The starting design was an antibody Fv modelled against a thioredoxin from Actinomycetes. Its heavy chain sat on the loops around the active site, while its light chain lay across a neighbouring strand and helix. All structures and binding effects here are model predictions, and none should be taken as an experimental result.

Target sequence: MATQTLTQQNFDEVITGNDVVLVDFWASWCGPCRSFAPTFEASSEKHTDVVHGKVDTEAEQGLAAAANIRSIPTIMAFREGVLVFAQPGALPPAALEDLVTQVKGLDMDEVRKQIAEQASAAE

Starting Fv: VH: EVQLLESGGGLVQPGGSLRLSCAASGFTISEDDTSWVRQAPGKGLEWVSAIYVFGGRTYYADSVKGRFTISRDNSKNTLYLQMNSLRAEDTAVYYCAKDPDNGDYFSFWGQGTLVTVSS VL: DIVMTQSPDSLAVSLGERATINCKSSQSHYPAMNLFHWLAWYQQKPGQPPKLLIYWEHYQESGVPDRFSGSGSGTDFTLTISSLQAEDVAVYYCQQADITQDTFGQGTKVEIK

Folding the sequences together gives this model.
């Protein structure tokens, strides 16, 4: 499954409509983004049960701002519509593979419980 | 091959100002994130500041916020650290550093330039 | 602010023996998940800039000998040198980032016993 372009119009629908979504926030002028693109594309061809979305931060400045992107590339992972991973920097192929495996293995009841507990503690 | 070369260190009195330079080669400074990290004599590493190419955003350690300004000159492929209101605790070797993946870790470091703040 | 606390402050280990350095973060960016963490380890020899050894908790930087490994969970992280060599005498730093800053541990000096 090839990568899918994400925009402000389809982002929420894609995130909530799929079990696992990886998102690469990128721009064409970003050197590390260009170097990472082949790794992300290869992952999308291997893991056809995982949506691999790309957000062009130049075209989608509002989406990048709402996601609080500080550096690109930034890789996000969503499981059942919940943000479970966000990290600046390109991932080596082995790390991206490990991320997919770990996201699929998450106990989402426990994840939601921990997020709720953090929100209460932060007040 | 990525290379980073710091310059501009020296002796300065408390309250004074100094500007450090980091000449970059092997990459385009306007396309990659870069940081300043310092190390006081006989002490550990302390991150000081970063400039991210995304949005031109800058970040500072609390210890230098309001006194130091990170910037770059893309035409010279050079990173700068403007240091004002210097204090004795700013005495350190200052390194510029970068990660080729724009992650939050540093694969490449310059040799450092010494700043001494003393009366 | 994240505070990174290393232990011990110094460590003496016989050649060929195992050296273990611990690093504790005062907080985690994503405490709800058991994913790899934003943690790096650096080696610094006298008169040299630091050298990256381990990133994202356990991935080796290119060219780093296999005897160096990283591990951790939650806020507790470990650098292990499985068989200490003479060239491993150095100060070792852990490092973690949050949204606004990077933070280093205070360093652990490793010496030959």
């Amino acid at each position: 499954m090839a990568t899918q372009t994400l925009t402000q119009q389809n982002f929420d629908e894609v995130i909530t409509g799929n079990d696992v979504v990886l998102v690469d926030f990128w721009a064409s002028w970003c050197g590390p983004c260009r170097s990472f693109a082949p790794t992300f594309e290869a992952s999308s061809e291997k893991h056809t049960d995982v949506v691999h979305g790309k957000v062009d931060t130049e075209a989608e400045q509002g989406l990048a701002a709402a996601a609080n992107i500080r550096s690109i590339p930034t890789i996000m992972a969503f499981r059942e519509g919940v943000l479970v991973f966000a990290q600046p920097g390109a991932l080596p192929p082995a790390a991206l593979e490990d991320l997919v495996t770990q996201v699929k293995g998450l106990d989402m009841d426990e994840v939601r419980k921990q997020i709720a507990e953090q929100a209460s503690a932060a007040e | 091959e990525v290379q980073l070369l710091e310059s501009g260190g020296g002796l300065v009195q408390p309250g004074g100002s100094l500007r450090l330079s980091c000449a970059a080669s092997g990459f385009t400074i306007s396309e990659d994130d870069t940081s300043w990290v310092r190390q006081a004599p006989g002490k550990g590493l302390e991150w000081v500041s970063a400039i991210y190419v995304f949005g031109g955003r800058t970040y500072y350690a609390d210890s230098v916020k309001g006194r130091f300004t990170i910037s770059r000159d893309n035409s010279k492929n050079t990173l700068y650290l403007q240091m004002n209101s210097l204090r004795a605790e700013d005495t350190a070797v200052y390194y510029c550093a970068k990660d080729p993946d724009n992650g939050d870790y540093f694969s490449f470091w310059g040799q450092g330039t010494l700043v001494t703040v003393s009366s | 602010d994240i505070v990174m606390t290393q232990s011990p402050d110094s460590l003496a280990v016989s050649l060929g023996e195992r050296a273990t350095i611990n690093c504790k973060s005062s907080q985690s960016h994503y405490p709800a998940m058991n994913l790899f963490h934003w943690l790096a380890w650096y080696q610094q020899k006298p008169g040299q800039p630091p050298k990256l050894l381990i990133y994202w908790e356990h991935y080796q930087e290119s060219g780093v000998p296999d005897r160096f490994s990283g591990s951790g969970s939650g806020t507790d992280f470990t650098l292990t040198i499985s068989s200490l060599q003479a060239e491993d005498v150095a100060v070792y730093y852990c490092q973690q980032a949050d949204i606004t800053q990077d933070t280093f541990g205070q360093g652990t000096k490793v010496e030959i016993k």

Binder residues carry the prefix H: or L:, and unprefixed residues belong to the target. Numbering runs sequentially along each chain and follows no antibody scheme.

In CDR-H1, H:Glu31 formed a salt bridge with Arg34. CDR-H2 set H:Val53 against Trp29 and H:Phe54 against Thr57 and the loop from Ile69 to Ile72. CDR-H3 hydrogen bonded to the target's backbone, through H:Asp101 at Ala90 and H:Asn102 at Ile72. CDR-L1 covered the strand from Val84 to Pro88, and CDR-L2 reached Leu91 and the helix bearing Ala95 and Asp98. Each round was built on, and compared with, the best design so far, which I call the template.

Round 1 tried L:D98Y on the target, and the prediction was a probable wash. L:Asp98, in CDR-L3, had made a backbone hydrogen bond to Arg70, whereas the tyrosine found no lasting partner. Elsewhere H:Phe54 picked up Trp29 and L:Phe36 picked up the target's Asp98. Either the lost bond was worth little or those gains offset it. The template stayed unchanged.

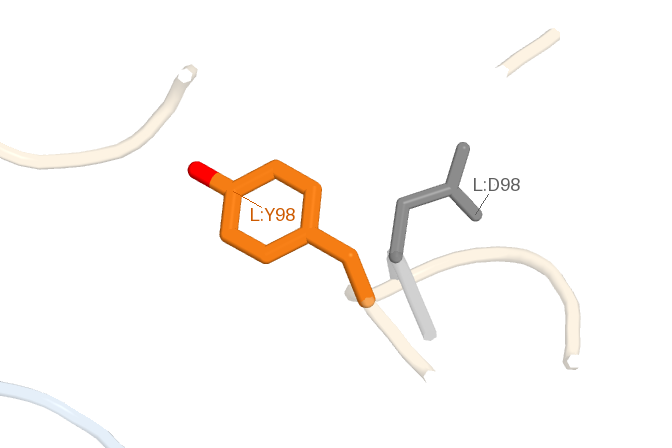
L:D98Y, with no target residue near enough to draw; in the close-ups the old side chain is gray, the new one orange and target residues blue. In every panel, a dashed line is a polar contact in that particular model; the text follows the consensus of the predictions, so the two can differ.

In round 2, the predicted affinity with L:W38Y about equalled the template's. The CDR-L1 tryptophan had rested on Gln87 and Pro88, and the smaller tyrosine ring kept only Gln87. L:Phe36 gained Ala95 and Asp98, while L:Tyr59 let go of Ala94. The full indole seemed dispensable, but the substitution offered no advantage and was dropped.

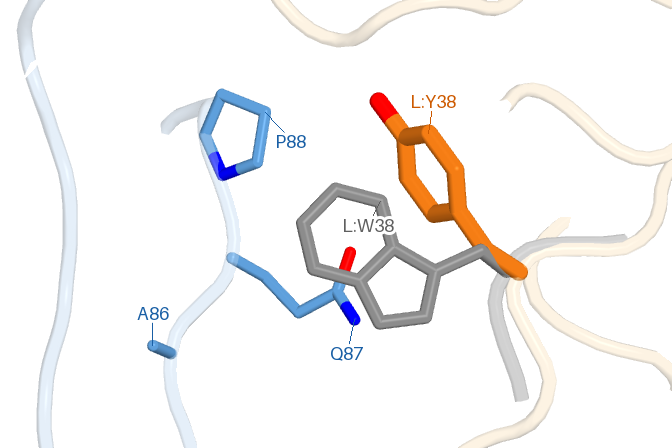
L:W38Y beside Ala86, Gln87 and Pro88.

With H:E31W + H:N102L in round 3, predicted binding deteriorated sharply. H:Glu31 had supplied the salt bridge to Arg34, and H:Asn102 had touched Pro32 while bonding to the Ile72 backbone. Neither new side chain can form those polar links, and the model could no longer place the Fv with any confidence. There were therefore no reliable new contacts to read, and the blame could not be divided. Both were discarded.

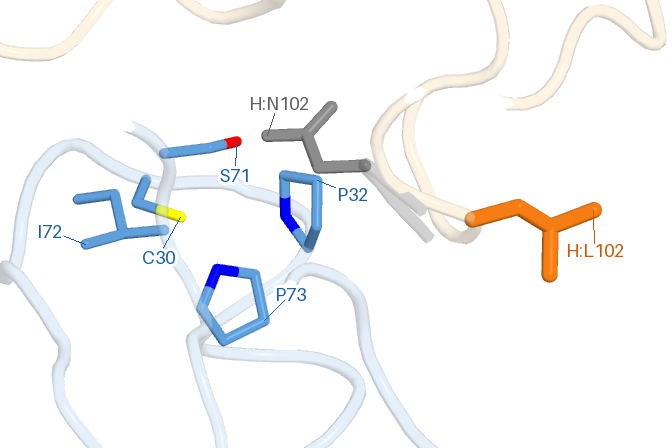
H:N102L among Cys30, Pro32, Ser71, Ile72 and Pro73.

Round 4, H:F54L + L:W38E, was a probable wash in the model. Compared with the phenylalanine, H:Leu54 kept Ile69, Arg70 and Ile72, gave up Thr57 and Ser71, and added Trp29. L:Glu38 held Gln87 but not Pro88, just as tyrosine had. A sizeable aliphatic group apparently could stand in for the ring at H:54, and L:38 tolerated even a charge. Neither was kept.

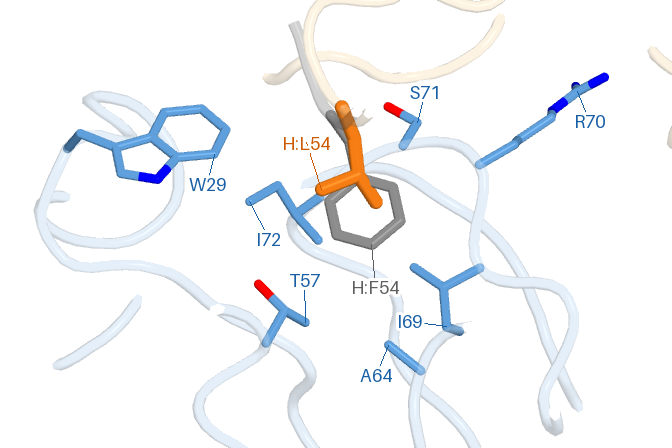
H:F54L near Trp29, Thr57 and the loop from Ile69 to Ile72.

The affinity computed for H:F54A + H:D101I in round 5 trailed that of the template. Of the patch the phenylalanine had covered, alanine reached only Arg70. H:Ile101 preserved both the backbone bond and the packing that aspartate had made with Ala90. Elsewhere H:Tyr52 lost Ser71 and L:Tyr59 lost Ala94, although L:Leu35 gained Asp98 and Leu99. The vacated space at H:54 looked the likelier cause, but the substitutions were not tested separately. The pair was set aside.

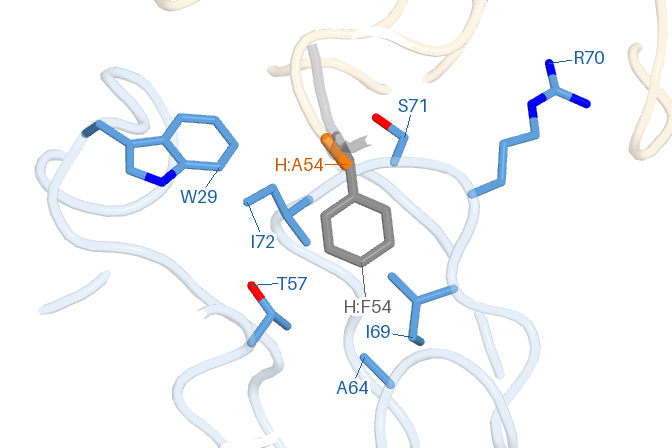
H:F54A with Trp29, Thr57, Ala64 and Ile69 through Ile72.

Round 6 made H:D101Y alone, and predicted binding improved over the template. The backbone bond and packing at Ala90 survived, and the tyrosine extended to Pro92. Aromatic rings stack well on proline, and a ring plausibly suited this nonpolar loop better than a carboxylate did. The gain came despite H:Asp104 losing its salt bridge to Arg70. This design became the template.

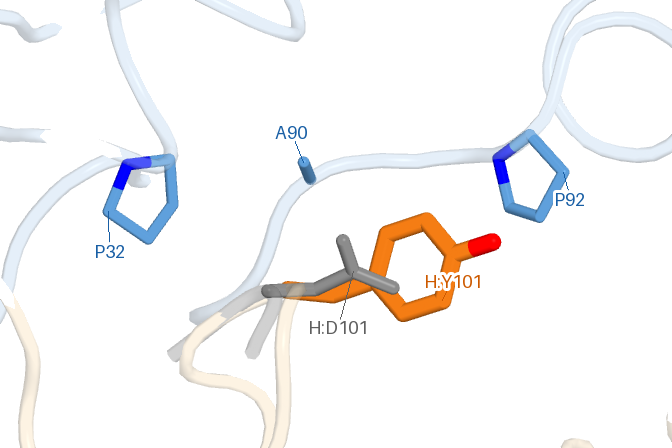
H:D101Y next to Pro32, Ala90 and Pro92.

In round 7, H:D32Y + L:P31L came out as a probable improvement in predicted binding. H:Asp32 had touched only Pro32, while the tyrosine covered Gly31 as well. These active-site residues carry no charge to pair with an aspartate, but they offer a surface a ring can lie on. In CDR-L1, L:Pro31 had contacted Gln114, and the leucine settled on Ala86 instead. L:Trp38 gained contact with Pro88, and L:Ala32 lost Val84. Better nonpolar packing at either site could explain the result, and both substitutions were carried forward.

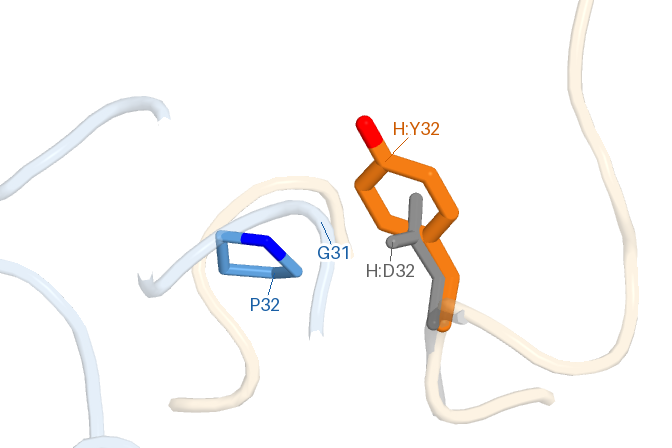
H:D32Y against Gly31 and Pro32.

For H:N102L + L:I99W in round 8, the modelled affinity fell far short of the template's. By then H:Asn102 was touching Pro32 and bonding to the backbones of Ile72 and Gly89. Leucine lost all this apart from a glancing contact with Gly89. L:Trp99 lay on Arg70 and Pro88, as the isoleucine had, while L:Trp56 lost Phe85 and L:Tyr59 lost Ala94. Leucine is close to asparagine in size but has no side-chain hydrogen bond donor or acceptor. Its presence in both this round and round 3 made it the main suspect, though it was never tried alone. The template was retained.

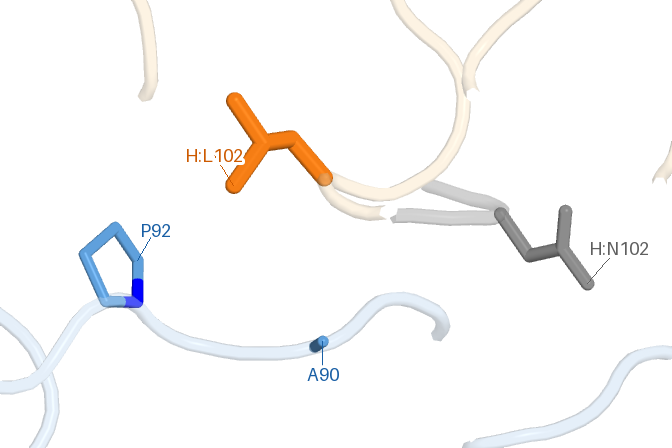
H:N102L with Ala90 and Pro92, the old binder laid onto the new pose.

With L:L31Y in round 9, predicted binding held steady. The leucine had rested on Ala86, whereas the tyrosine merely brushed Gln118, and L:Trp56 gained Ala95. Giving up the leucine's contact cost little, which hinted that H:D32Y had mattered more in round 7, without proving it. Leucine stayed.

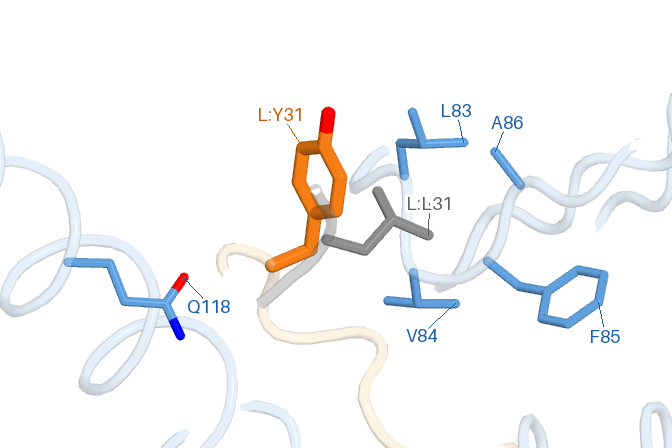
L:L31Y near the strand from Leu83 to Ala86, and Gln118.

Round 10 paired H:F54Y + L:F36V, a probable wash by prediction. H:Tyr54 reproduced the phenylalanine's contacts, so its hydroxyl seemed to be accommodated without adding anything. L:Phe36 had packed against Phe85, Asp98 and Leu99, and the shorter valine only grazed Phe85, Gln87 and Gln102. A new bond from L:Tyr59 to the Ala95 backbone may have compensated. Neither substitution was adopted.

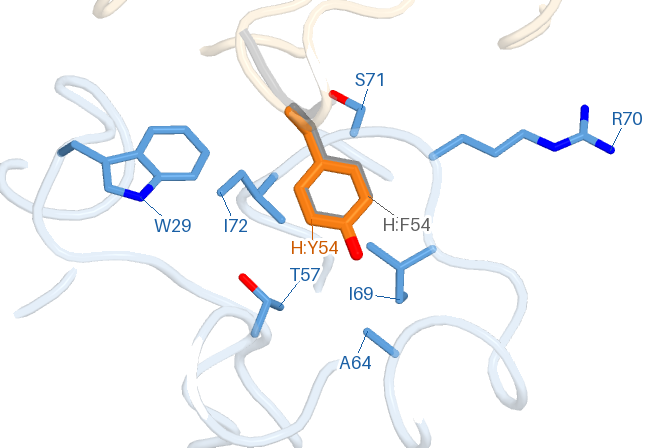
H:F54Y alongside Trp29, Thr57 and the loop from Ile69 to Ile72.

In round 11, the affinity expected from H:V53M was lower than the template's. Valine and methionine both lay against Trp29, and the only other change was a contact gained between L:Phe36 and Ala95, so the contacts did not explain the decline. One possibility is that a compact, branched side chain holds CDR-H2 in shape better than a long, flexible one. Valine was kept.

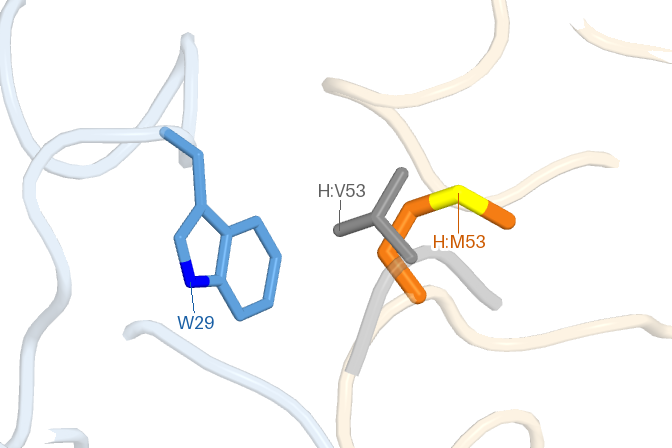
H:V53M beside Trp29.

Round 12 brought L:F36L + L:H58K, and computed binding improved. L:Leu36 kept the phenylalanine's contacts with Phe85 and Leu99, left Asp98, and added Leu91, Ala95 and a backbone hydrogen bond to Gln102. In CDR-L2, L:His58 had scarcely reached Asp98, whereas the longer, positively charged lysine formed a salt bridge with it. Elsewhere L:Trp56 gained packing on Gly89 and a bond to the Ala90 backbone, and H:Asn102 gained a backbone bond to Ser71.

The two substitutions looked complementary, with leucine fitting the hydrophobic groove between strand and helix and lysine taking over the acidic residue at its edge. Their separate contributions were unknown, and both entered the template.

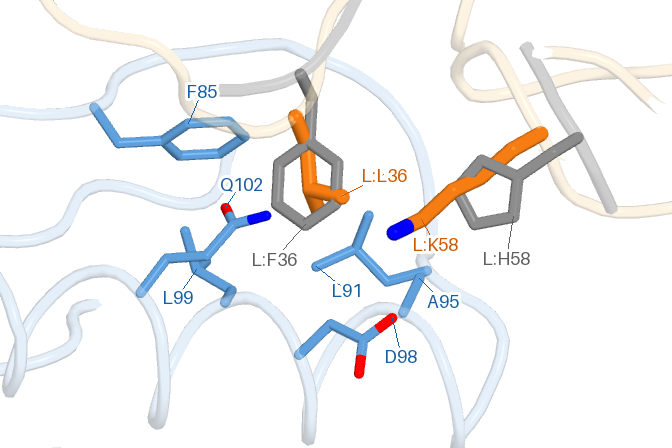
L:F36L + L:H58K with Phe85, Leu91, Ala95, Asp98, Leu99 and Gln102.

In round 13, H:F54Y + H:R57K was predicted to be a wash. Tyrosine again matched the phenylalanine's footprint. H:Arg57 had hydrogen bonded to the Ile69 backbone, and the lysine made no persistent contact, suggesting that this bond was a minor contributor. The template did not change.

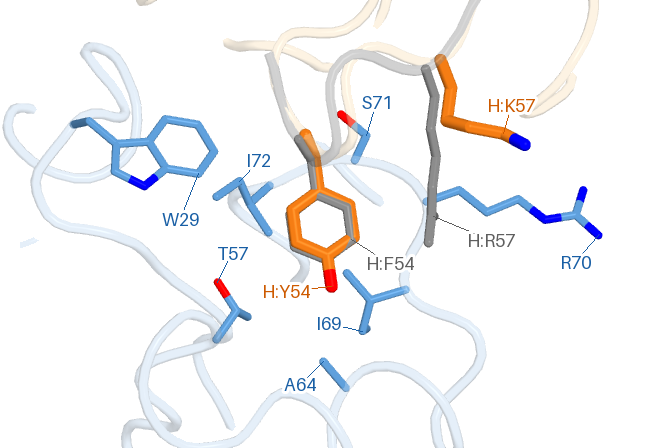
H:F54Y + H:R57K near Trp29, Thr57, Ala64 and Ile69 through Ile72.

The predicted affinity with H:Y101G in round 14 trailed the template's. In this template the tyrosine's only steady contact was the backbone bond to Ala90, and glycine kept it. The losses appeared on the light chain, where L:Trp56 came away from Gly89 and Ala90, and L:Tyr59 from Pro92. The ring may have been bracing its neighbours, or glycine may have loosened CDR-H3. Since aspartate had also made that bond and fared worse than tyrosine, the side chain evidently mattered too. Tyrosine remained.

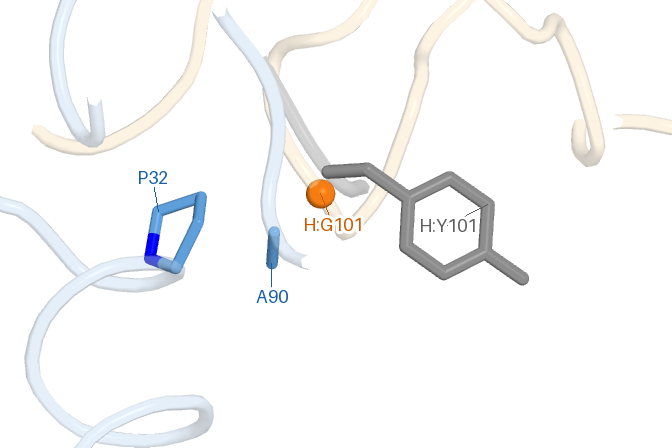
H:Y101G next to Pro32 and Ala90.

With H:N102R + L:L35F in round 15, modelled binding deteriorated markedly. The arginine bonded to Ser71 and packed along Ser71, Ile72, Pro73 and Gly89, but it lost the asparagine's Pro32 contact and its bonds to the Ile72 and Gly89 backbones. L:Phe35 kept the leucine's Phe85 and Gln102 and added Asp98 and Leu99. Around it, L:Met33 lost Val111, L:Leu36 lost its bond to Gln102, and L:Trp38 lost Gln87.

The extra packing did not rescue the design. As with leucine, arginine at H:102 apparently could not reproduce the short amide's bonding, although crowding by L:Phe35 may have contributed. Both were rejected.

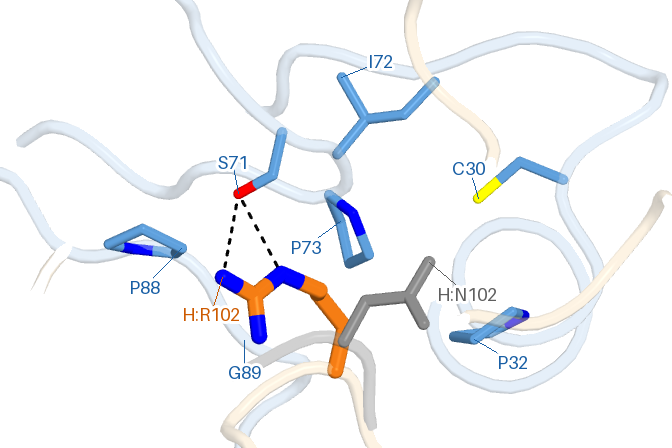
H:N102R among Cys30, Pro32, Ser71, Ile72, Pro73, Pro88 and Gly89.

Round 16, L:Y30E + L:Y55W, was a probable wash in predicted binding. L:Tyr30 had lain on Leu83 and Ala86, while the glutamate only skimmed Gln118. At framework position L:55, tryptophan rested on Pro92 as tyrosine had. L:Leu36 also lost its Gln102 bond, and L:Trp38 left Gln87 and Pro88. The contacts did not explain why so much could be lost at so little cost. The pair was not kept.

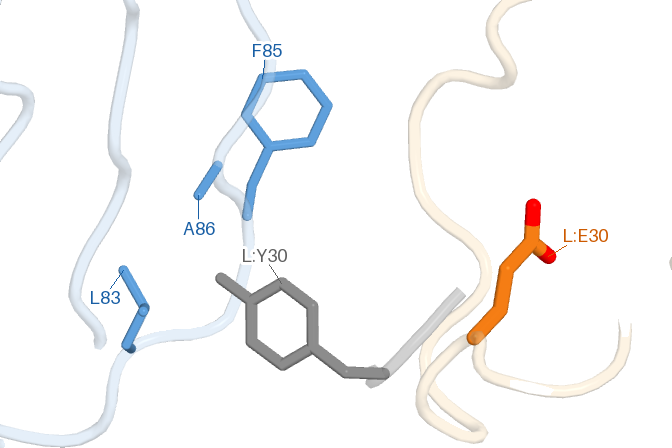
L:Y30E beside Leu83, Phe85 and Ala86.

In round 17, the computed affinity with L:I99N roughly matched the template's. Isoleucine and asparagine both lay against Arg70, so this CDR-L3 position did not appear to need a hydrophobic side chain. Isoleucine stayed.

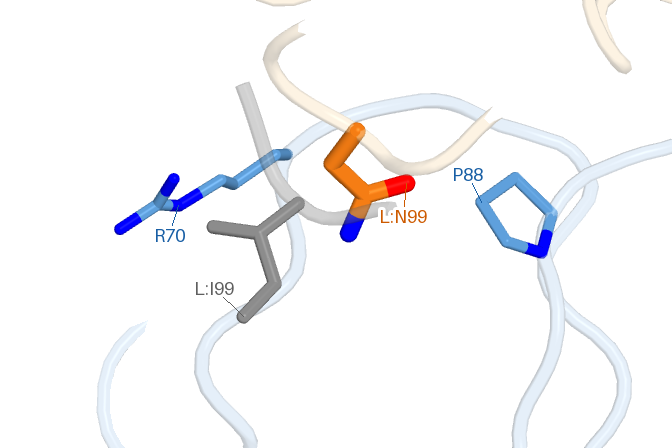
L:I99N with Arg70 and Pro88.

The best design overall was the one from round 12, carrying H:D32Y + H:D101Y + L:P31L + L:F36L + L:H58K. It was predicted to bind far better than the starting Fv, with a confidently modelled interface.

Final Fv: VH: EVQLLESGGGLVQPGGSLRLSCAASGFTISEYDTSWVRQAPGKGLEWVSAIYVFGGRTYYADSVKGRFTISRDNSKNTLYLQMNSLRAEDTAVYYCAKDPYNGDYFSFWGQGTLVTVSS VL: DIVMTQSPDSLAVSLGERATINCKSSQSHYLAMNLLHWLAWYQQKPGQPPKLLIYWEKYQESGVPDRFSGSGSGTDFTLTISSLQAEDVAVYYCQQADITQDTFGQGTKVEIK

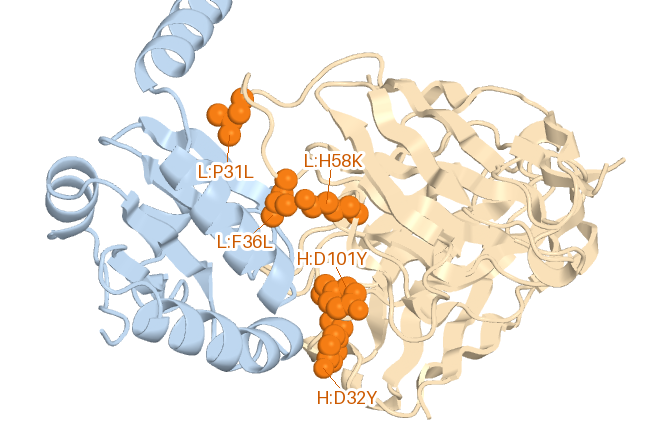
The whole final complex, with the target pale blue, the binder pale orange and the side chains that differ from the start as orange spheres.

For this target, the predictions favored a small polar residue at the centre with nonpolar packing around it. That residue was H:Asn102, set against Pro32 and bonded to Ser71, Ile72 and Gly89. Every design that replaced it fared far worse, although each carried a second substitution. Tyrosine was favored next door at H:101, by Ala90, and was part of the favorable pair at H:32, over Gly31 and Pro32. H:54 seemed to need hydrophobic bulk against the loop from Ile69 to Ile72, with phenylalanine, tyrosine or leucine all serving, and H:53 did better with valine than methionine against Trp29.

On the light chain, the predictions favored leucine at L:36, among Phe85, Leu91, Ala95 and Leu99, together with lysine at L:58 facing Asp98. The H:Glu31 salt bridge to Arg34 and the L:Trp56 contacts around Gly89 and Ala90 looked worth preserving, though neither was tested in isolation. H:57, L:30, L:31, L:38, L:55, L:98 and L:99 each accepted a replacement with little predicted effect. The models argued against leucine or arginine at H:102, against stripping H:54 or H:101 down to alanine or glycine, and against assuming that more contact means tighter binding.